Designing a nanobody against a glutaredoxin domain-containing protein

The target was a glutaredoxin domain-containing protein: MKVEIYGKENCPHCKNAVQLCEMRGLEYYYYDVSDQETGMELITELTNRIGTRPKSVPQIFIDNQHVGGYTQFHCALDAARNM

The starting nanobody, numbered sequentially rather than by an antibody scheme, was: EVQLVESGGGLVQPGGSLRLSCAASGFTIRRISMAWYRQAPGKGRELVAGINIFDITRYADSVKGRFTISRDNAKNTLYLQMNSLRPEDTAVYYCAAPEYNRGRSSGPYDYWGQGTLVTVSS

The two are predicted to dock like this:
Amino acid sequence: MKVEIYGKENCPHCKNAVQLCEMRGLEYYYYDVSDQETGMELITELTNRIGTRPKSVPQIFIDNQHVGGYTQFHCALDAARNM
Amino acid sequence: EVQLVESGGGLVQPGGSLRLSCAASGFTIRRISMAWYRQAPGKGRELVAGINIFDITRYADSVKGRFTISRDNAKNTLYLQMNSLRPEDTAVYYCAAPEYNRGRSSGPYDYWGQGTLVTVSS
């Protein structure tokens, strides 16, 4: 299971998503969309991946499938755990 | 070129303290996950302490309350403060970081230092 998190600095839900990955021992990648050098490219990529310009962070993917924000991510992990 | 160089190991008596340093070059440590691992003779490498991209720390149960991981972004250096050392802490200590690329990974650690030996003995 591979998790990708698009987030920014000073983002409590982004922090919670990272922490959930660490508690569950999941491989994850964190993309900082507020980064001065790479942020604009990351927003463009994220927009292409979800089909619309994102209005919030985090935006989270599991195995290349968009699950949404932190709440959706937590629910998706709980559902997988019960299977 | 990415390099991690550990230092600060040595011989210390039980109950003593050491501070390990890991100087990083070729990348900035501010926005990545890093960790300290150790390997005792005849054993596998085990996680000792980790610090994530939000500076939240985690510790192996065997070192909680005795070891503290931290970093100094101005010096681009990761630290492990080890207090109340015990003979079972004897090991080669390594710092580790993920491959630095666009979008900062915190997945499997790709870069490792050479290690610094810590011996805790009477």

Every structure here was a computed model of binder and target, and every binding outcome a prediction rather than a measurement.

1. The first design combined R102->D and R104->I in the binder's CDR3. R102 had formed salt bridges with target E41 and E45, while R104 had only grazed target Y29 and Y30. The predicted interaction between the target and this variant suffered badly. No reliable binding arrangement emerged. An aspartate facing glutamates would probably be repelled, although the two substitutions were not tested separately.

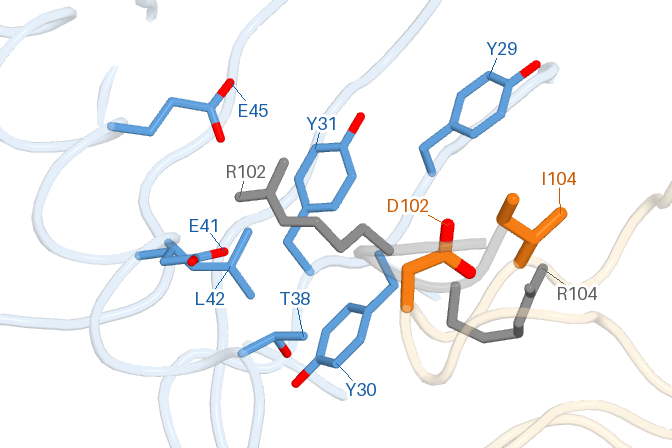
R102->D and R104->I near target Y29, Y30, E41 and E45, with old side chains in gray, new ones in orange and target residues in blue. The close-ups each come from a single predicted structure, whose polar contacts are dashed; a bond that most other predictions lack is treated as absent in the text.

2. Next came R104->Q alone, replacing the binder arginine that brushed target Y29 and Y30. With this substitution, the modelled interaction was essentially undisturbed, and the starting nanobody remained the running best. The glutamine made a backbone-to-backbone hydrogen bond with target Y30. The arginine's charge apparently contributed little in this setting.

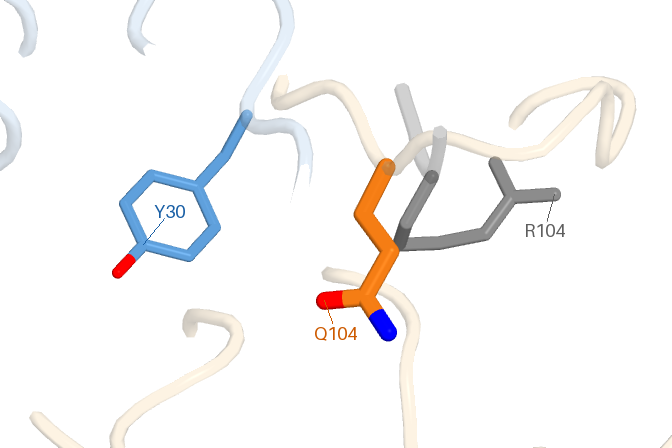
R104->Q beside target Y30.

3. In CDR2, F54->Q replaced a binder ring that lay against target C14, K15, V18 and Y30. Predicted affinity for the variant went down sharply. The binder could no longer be placed with confidence. A flexible, polar amide was probably a poor replacement for an aromatic ring on this largely nonpolar patch between helix and strand.

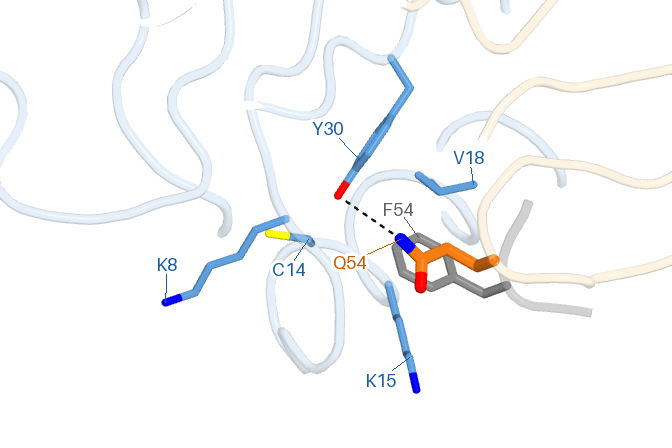
F54->Q among target C14, K15, V18 and Y30.

4. This design paired R104->L with S106->L. Binder R104 had skimmed target Y29 and Y30, and S106 had rested on target Y28 and hydrogen-bonded to its backbone. On this prediction, the pair would make binding little different, and neither was kept. The binder shifted: L104 lightly met target E22, E27 and Y28, L106 had no lasting partner, and R102 settled against target Y29. The new packing may have offset what was lost.

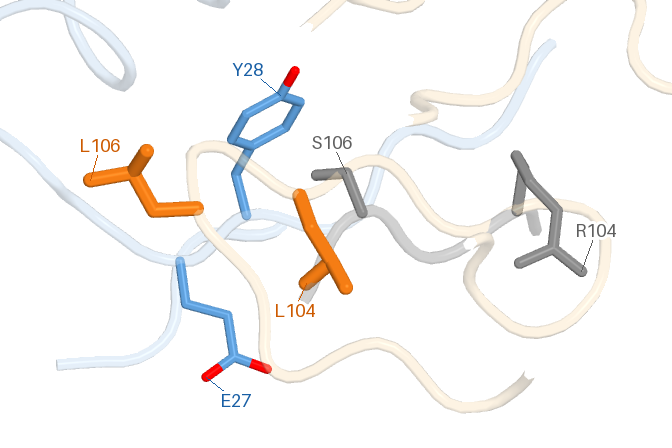
R104->L and S106->L near target E27 and Y28, with the old binder laid onto the new pose.

5. I53->Y and R104->F put aromatic rings where the binder's isoleucine had leaned on target Y30 and its arginine had grazed target Y29 and Y30. The computed interaction with the target suffered. The model gave no dependable placement, so contacts could not explain the loss. Tyrosine may have been too bulky at position 53, but either substitution could have been responsible.

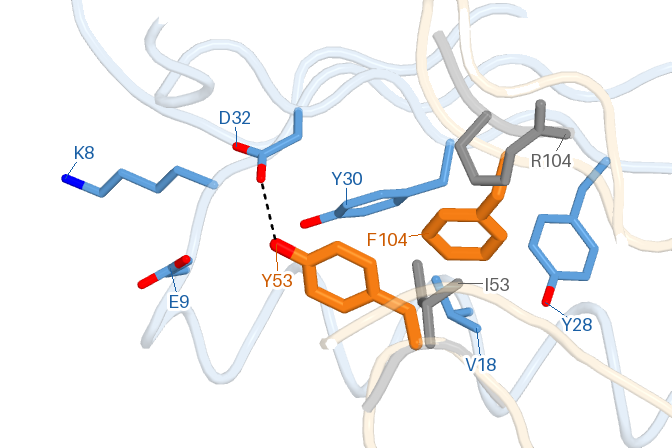
I53->Y and R104->F with target V18, Y28, Y30 and D32.

6. R31->K in CDR1 came with G103->S in CDR3. Binder R31 had been in marginal contact with target D32 and D35, and G103 with target Y29, Y30 and Y31. These substitutions left the predicted interaction largely undisturbed, and the running best stood. The lysine lay against target E9 and formed a salt bridge with it, while the serine only brushed target Y30 and Y31. Both changes were probably mild enough to be tolerated, though the new bridge brought no evident gain.

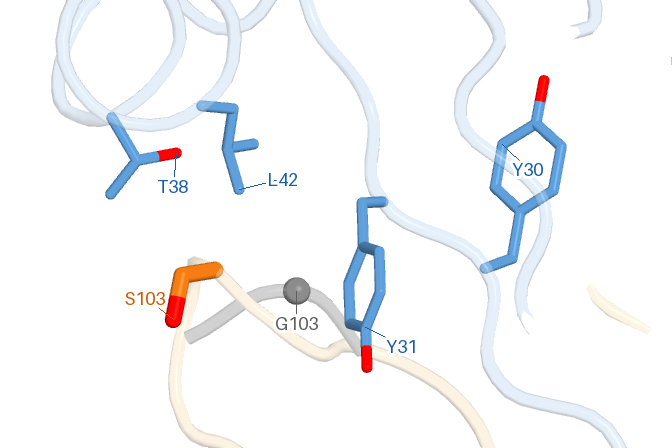
G103->S near target Y30, Y31, T38 and L42.

7. R30->Y and R31->N changed neighbouring arginines in the binder's CDR1. The first had made a salt bridge with target E9, and the second had scarcely reached target D32 and D35. Predicted affinity for this variant went down. Its position on the target was uncertain. Removing positive charge beside acidic target loops was a plausible cause.

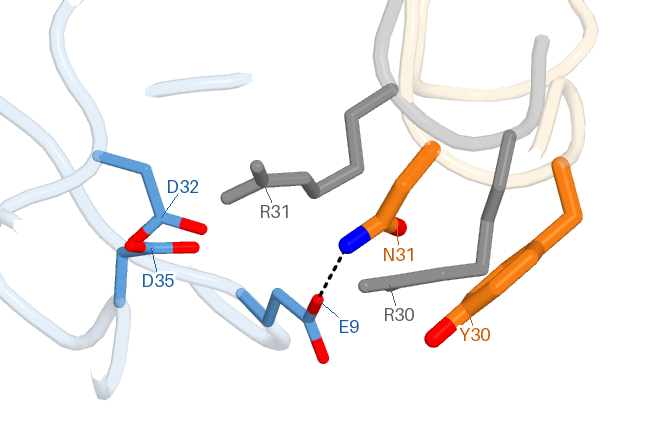
R30->Y and R31->N near target E9, D32 and D35.

8. P108->M replaced a proline in the binder's CDR3 that sat against target E27. On this prediction, the substitution would make binding much stronger, and the design became the running best. Methionine kept the contact with target E27 and also reached Y29. Elsewhere, binder R102 gained a backbone hydrogen bond to target T38, G103 paired its backbone with that of target D32, and R104 met target L42, while S106 stopped resting on target Y28. Replacing the rigid proline probably let the loop settle along the target's strand, with the longer side chain adding packing.

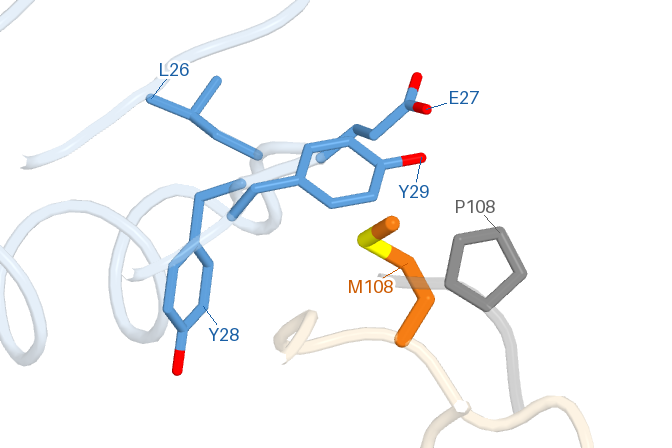
P108->M beside target L26, E27, Y28 and Y29.

9. With M108 carried forward, F54->G removed the binder side chain that covered target C14, K15, V18 and Y30. The modelled interaction with the target suffered severely. Glycine retained only a faint contact with target K15. It presumably left the nonpolar patch uncovered and may also have loosened CDR2.

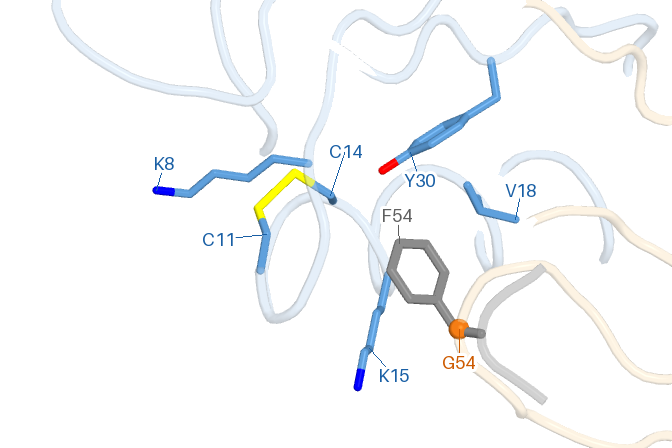
F54->G among target C14, K15, V18 and Y30.

10. F54->P was combined with R104->Y. Binder F54 had occupied that same patch, while R104 by now lay against target Y31 and L42 and formed a salt bridge with E45. Due to these substitutions, the predicted interaction was heavily undermined. No convincing complex emerged. Losing the ring fitted the other results at position 54, but losing the arginine could also have mattered.

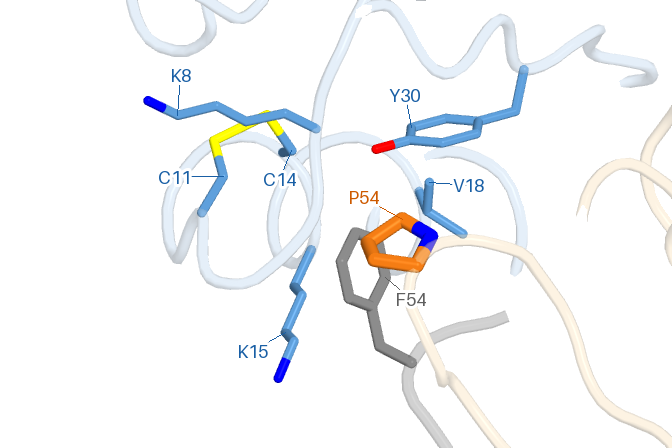
F54->P with target C11, C14, K15, V18 and Y30.

11. The next design joined I53->L with G107->N. Binder I53 had contacted target V18 and Y30, and G107 had shared a backbone hydrogen bond with target Y28. Predicted affinity went up, and both substitutions entered the running best. Leucine kept the old contacts and added target Y28. Asparagine preserved the backbone pairing, hydrogen-bonded to the backbone of target L26 and Y28, and nestled against E27 and Y28. A closer hydrophobic fit, the added hydrogen bonds or both may have helped.

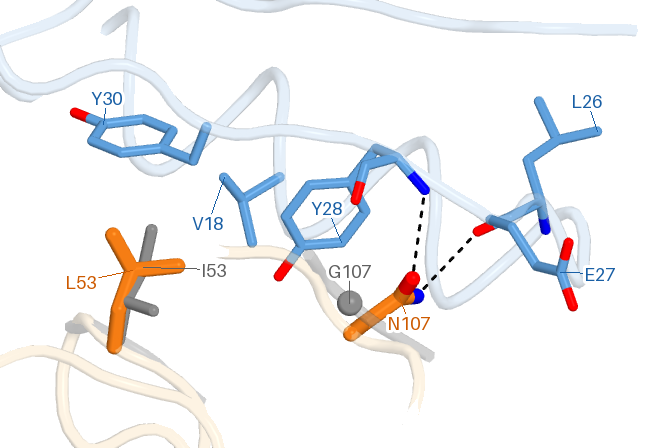
I53->L and G107->N with target V18, L26, E27, Y28 and Y30.

12. N52->D and L53->K introduced charges into CDR2. Binder N52 had touched target V18 and E22, hydrogen-bonding to the latter, and L53 had lain against target V18, Y28 and Y30. On this prediction, the pair would make binding weaker. Aspartate kept only target V18, and lysine only target Y30. The aspartate side chain probably repelled the glutamate instead of donating a hydrogen bond, and lysine likely suited the nonpolar surface less well, but their shares were unresolved.

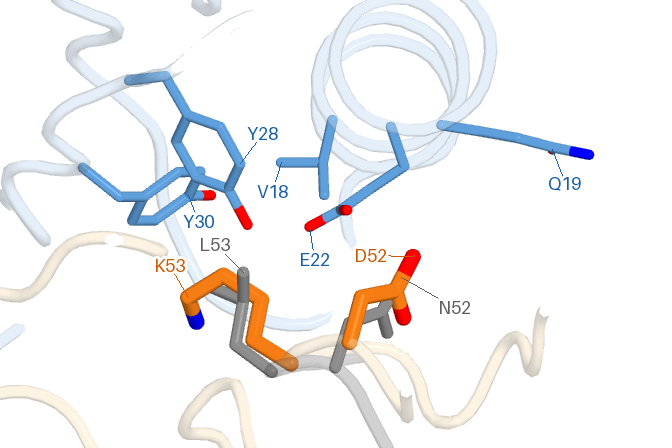
N52->D and L53->K near target V18, E22, Y28 and Y30.

13. R104->L returned, this time alone. In the running best, the binder's arginine rested on target Y31 and L42 and formed salt bridges with E41 and E45. The computed interaction with the target suffered greatly. Leucine contacted target Y29 and Y31 but could not pair with the glutamates. The same substitution had been tolerated in design 4, when the arginine was hardly engaged, which suggested that its charge became valuable once CDR3 had resettled.

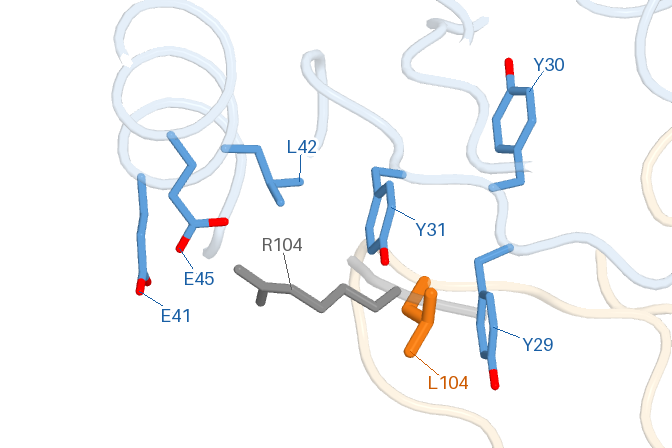
R104->L among target Y29, Y31, E41, L42 and E45.

14. R31->N was also tried alone, at a binder arginine that now lay along target E9 and made a salt bridge with it. Due to this substitution, the modelled interaction was undermined. Asparagine only just reached the glutamate. Together with the tolerated lysine in design 6, this suggested a preference for a long, positive side chain.

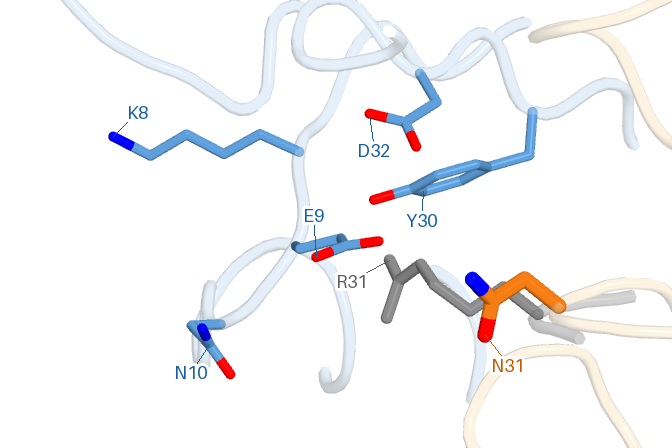
R31->N near target K8, E9 and N10.

15. S105->W enlarged a binder residue whose backbone hydrogen-bonded to that of target Y30. Predicted affinity for the variant went down. Tryptophan kept the bond and pressed against target Y30 and D32, but binder L53 lost touch with target Y28. The large ring may have gained its contacts at the expense of the surrounding fit.

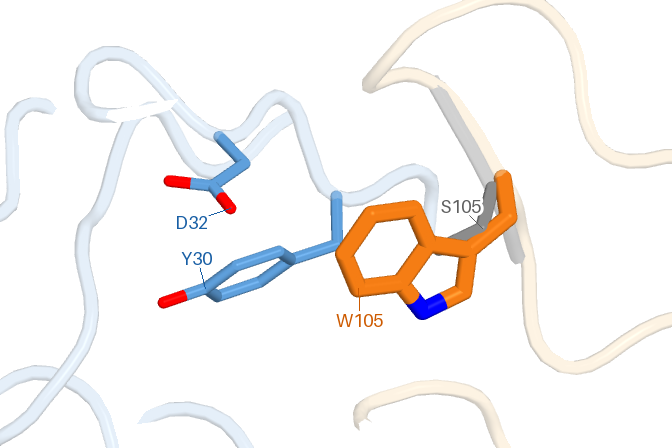
S105->W beside target Y30 and D32.

16. S33->E in CDR1 accompanied Y100->L in CDR3. Binder S33 had grazed target Y28, and Y100 had hydrogen-bonded to target D35. On this prediction, the substitutions would make binding much weaker. The model found no trustworthy arrangement. Leucine lacked the tyrosine's hydroxyl, and the new glutamate may have been repelled by target E22, but neither effect was isolated.

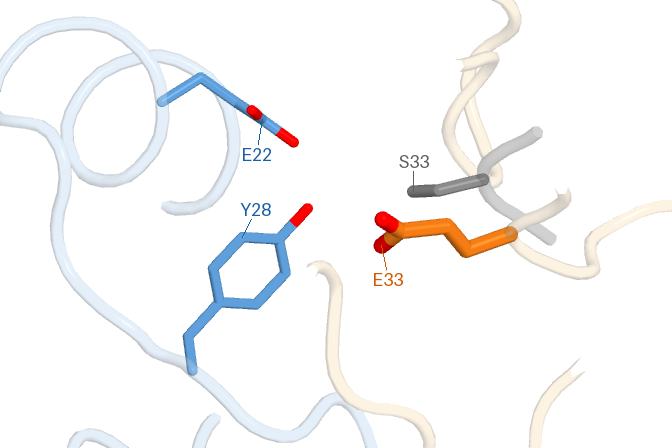
S33->E near target E22 and Y28.

The overall best was design 11, which carried I53->L, G107->N and P108->M. Its interface was modelled with confidence, and it was predicted to bind far better than the starting nanobody.

Its sequence was: EVQLVESGGGLVQPGGSLRLSCAASGFTIRRISMAWYRQAPGKGRELVAGINLFDITRYADSVKGRFTISRDNAKNTLYLQMNSLRPEDTAVYYCAAPEYNRGRSSNMYDYWGQGTLVTVSS

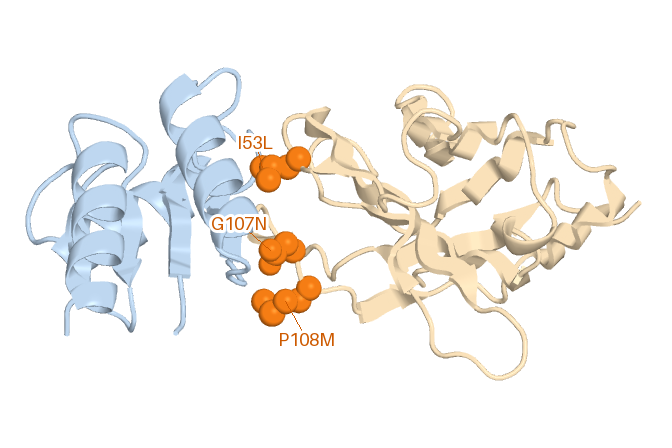
The whole final complex, with the target in pale blue, the binder in pale orange and the side chains changed by I53->L, G107->N and P108->M as orange spheres.

Taken together, the predictions favored a binder whose CDR3 ran along target residues 26 to 32, held by backbone hydrogen bonds from binder G103, S105 and N107. Methionine in place of proline at binder position 108 gave the only gain traceable to a single substitution. In CDR2, they favored aromatic F54 and aliphatic L53 over the patch around target V18 and Y30, with neutral N52 hydrogen-bonding to target E22. They also favored positive side chains facing the target's acids: binder R30 and R31 at target E9, and binder R102 and R104 at the helix bearing target E41 and E45.

The predictions argued against giving up the ring at binder position 54, putting tryptophan at 105, or removing the charge at 31 or 104 once it was engaged. Acidic residues at 33, 52 or 102, tyrosine at 30, tyrosine or lysine at 53, and leucine at 100 also looked best avoided, though each was seen only alongside another substitution.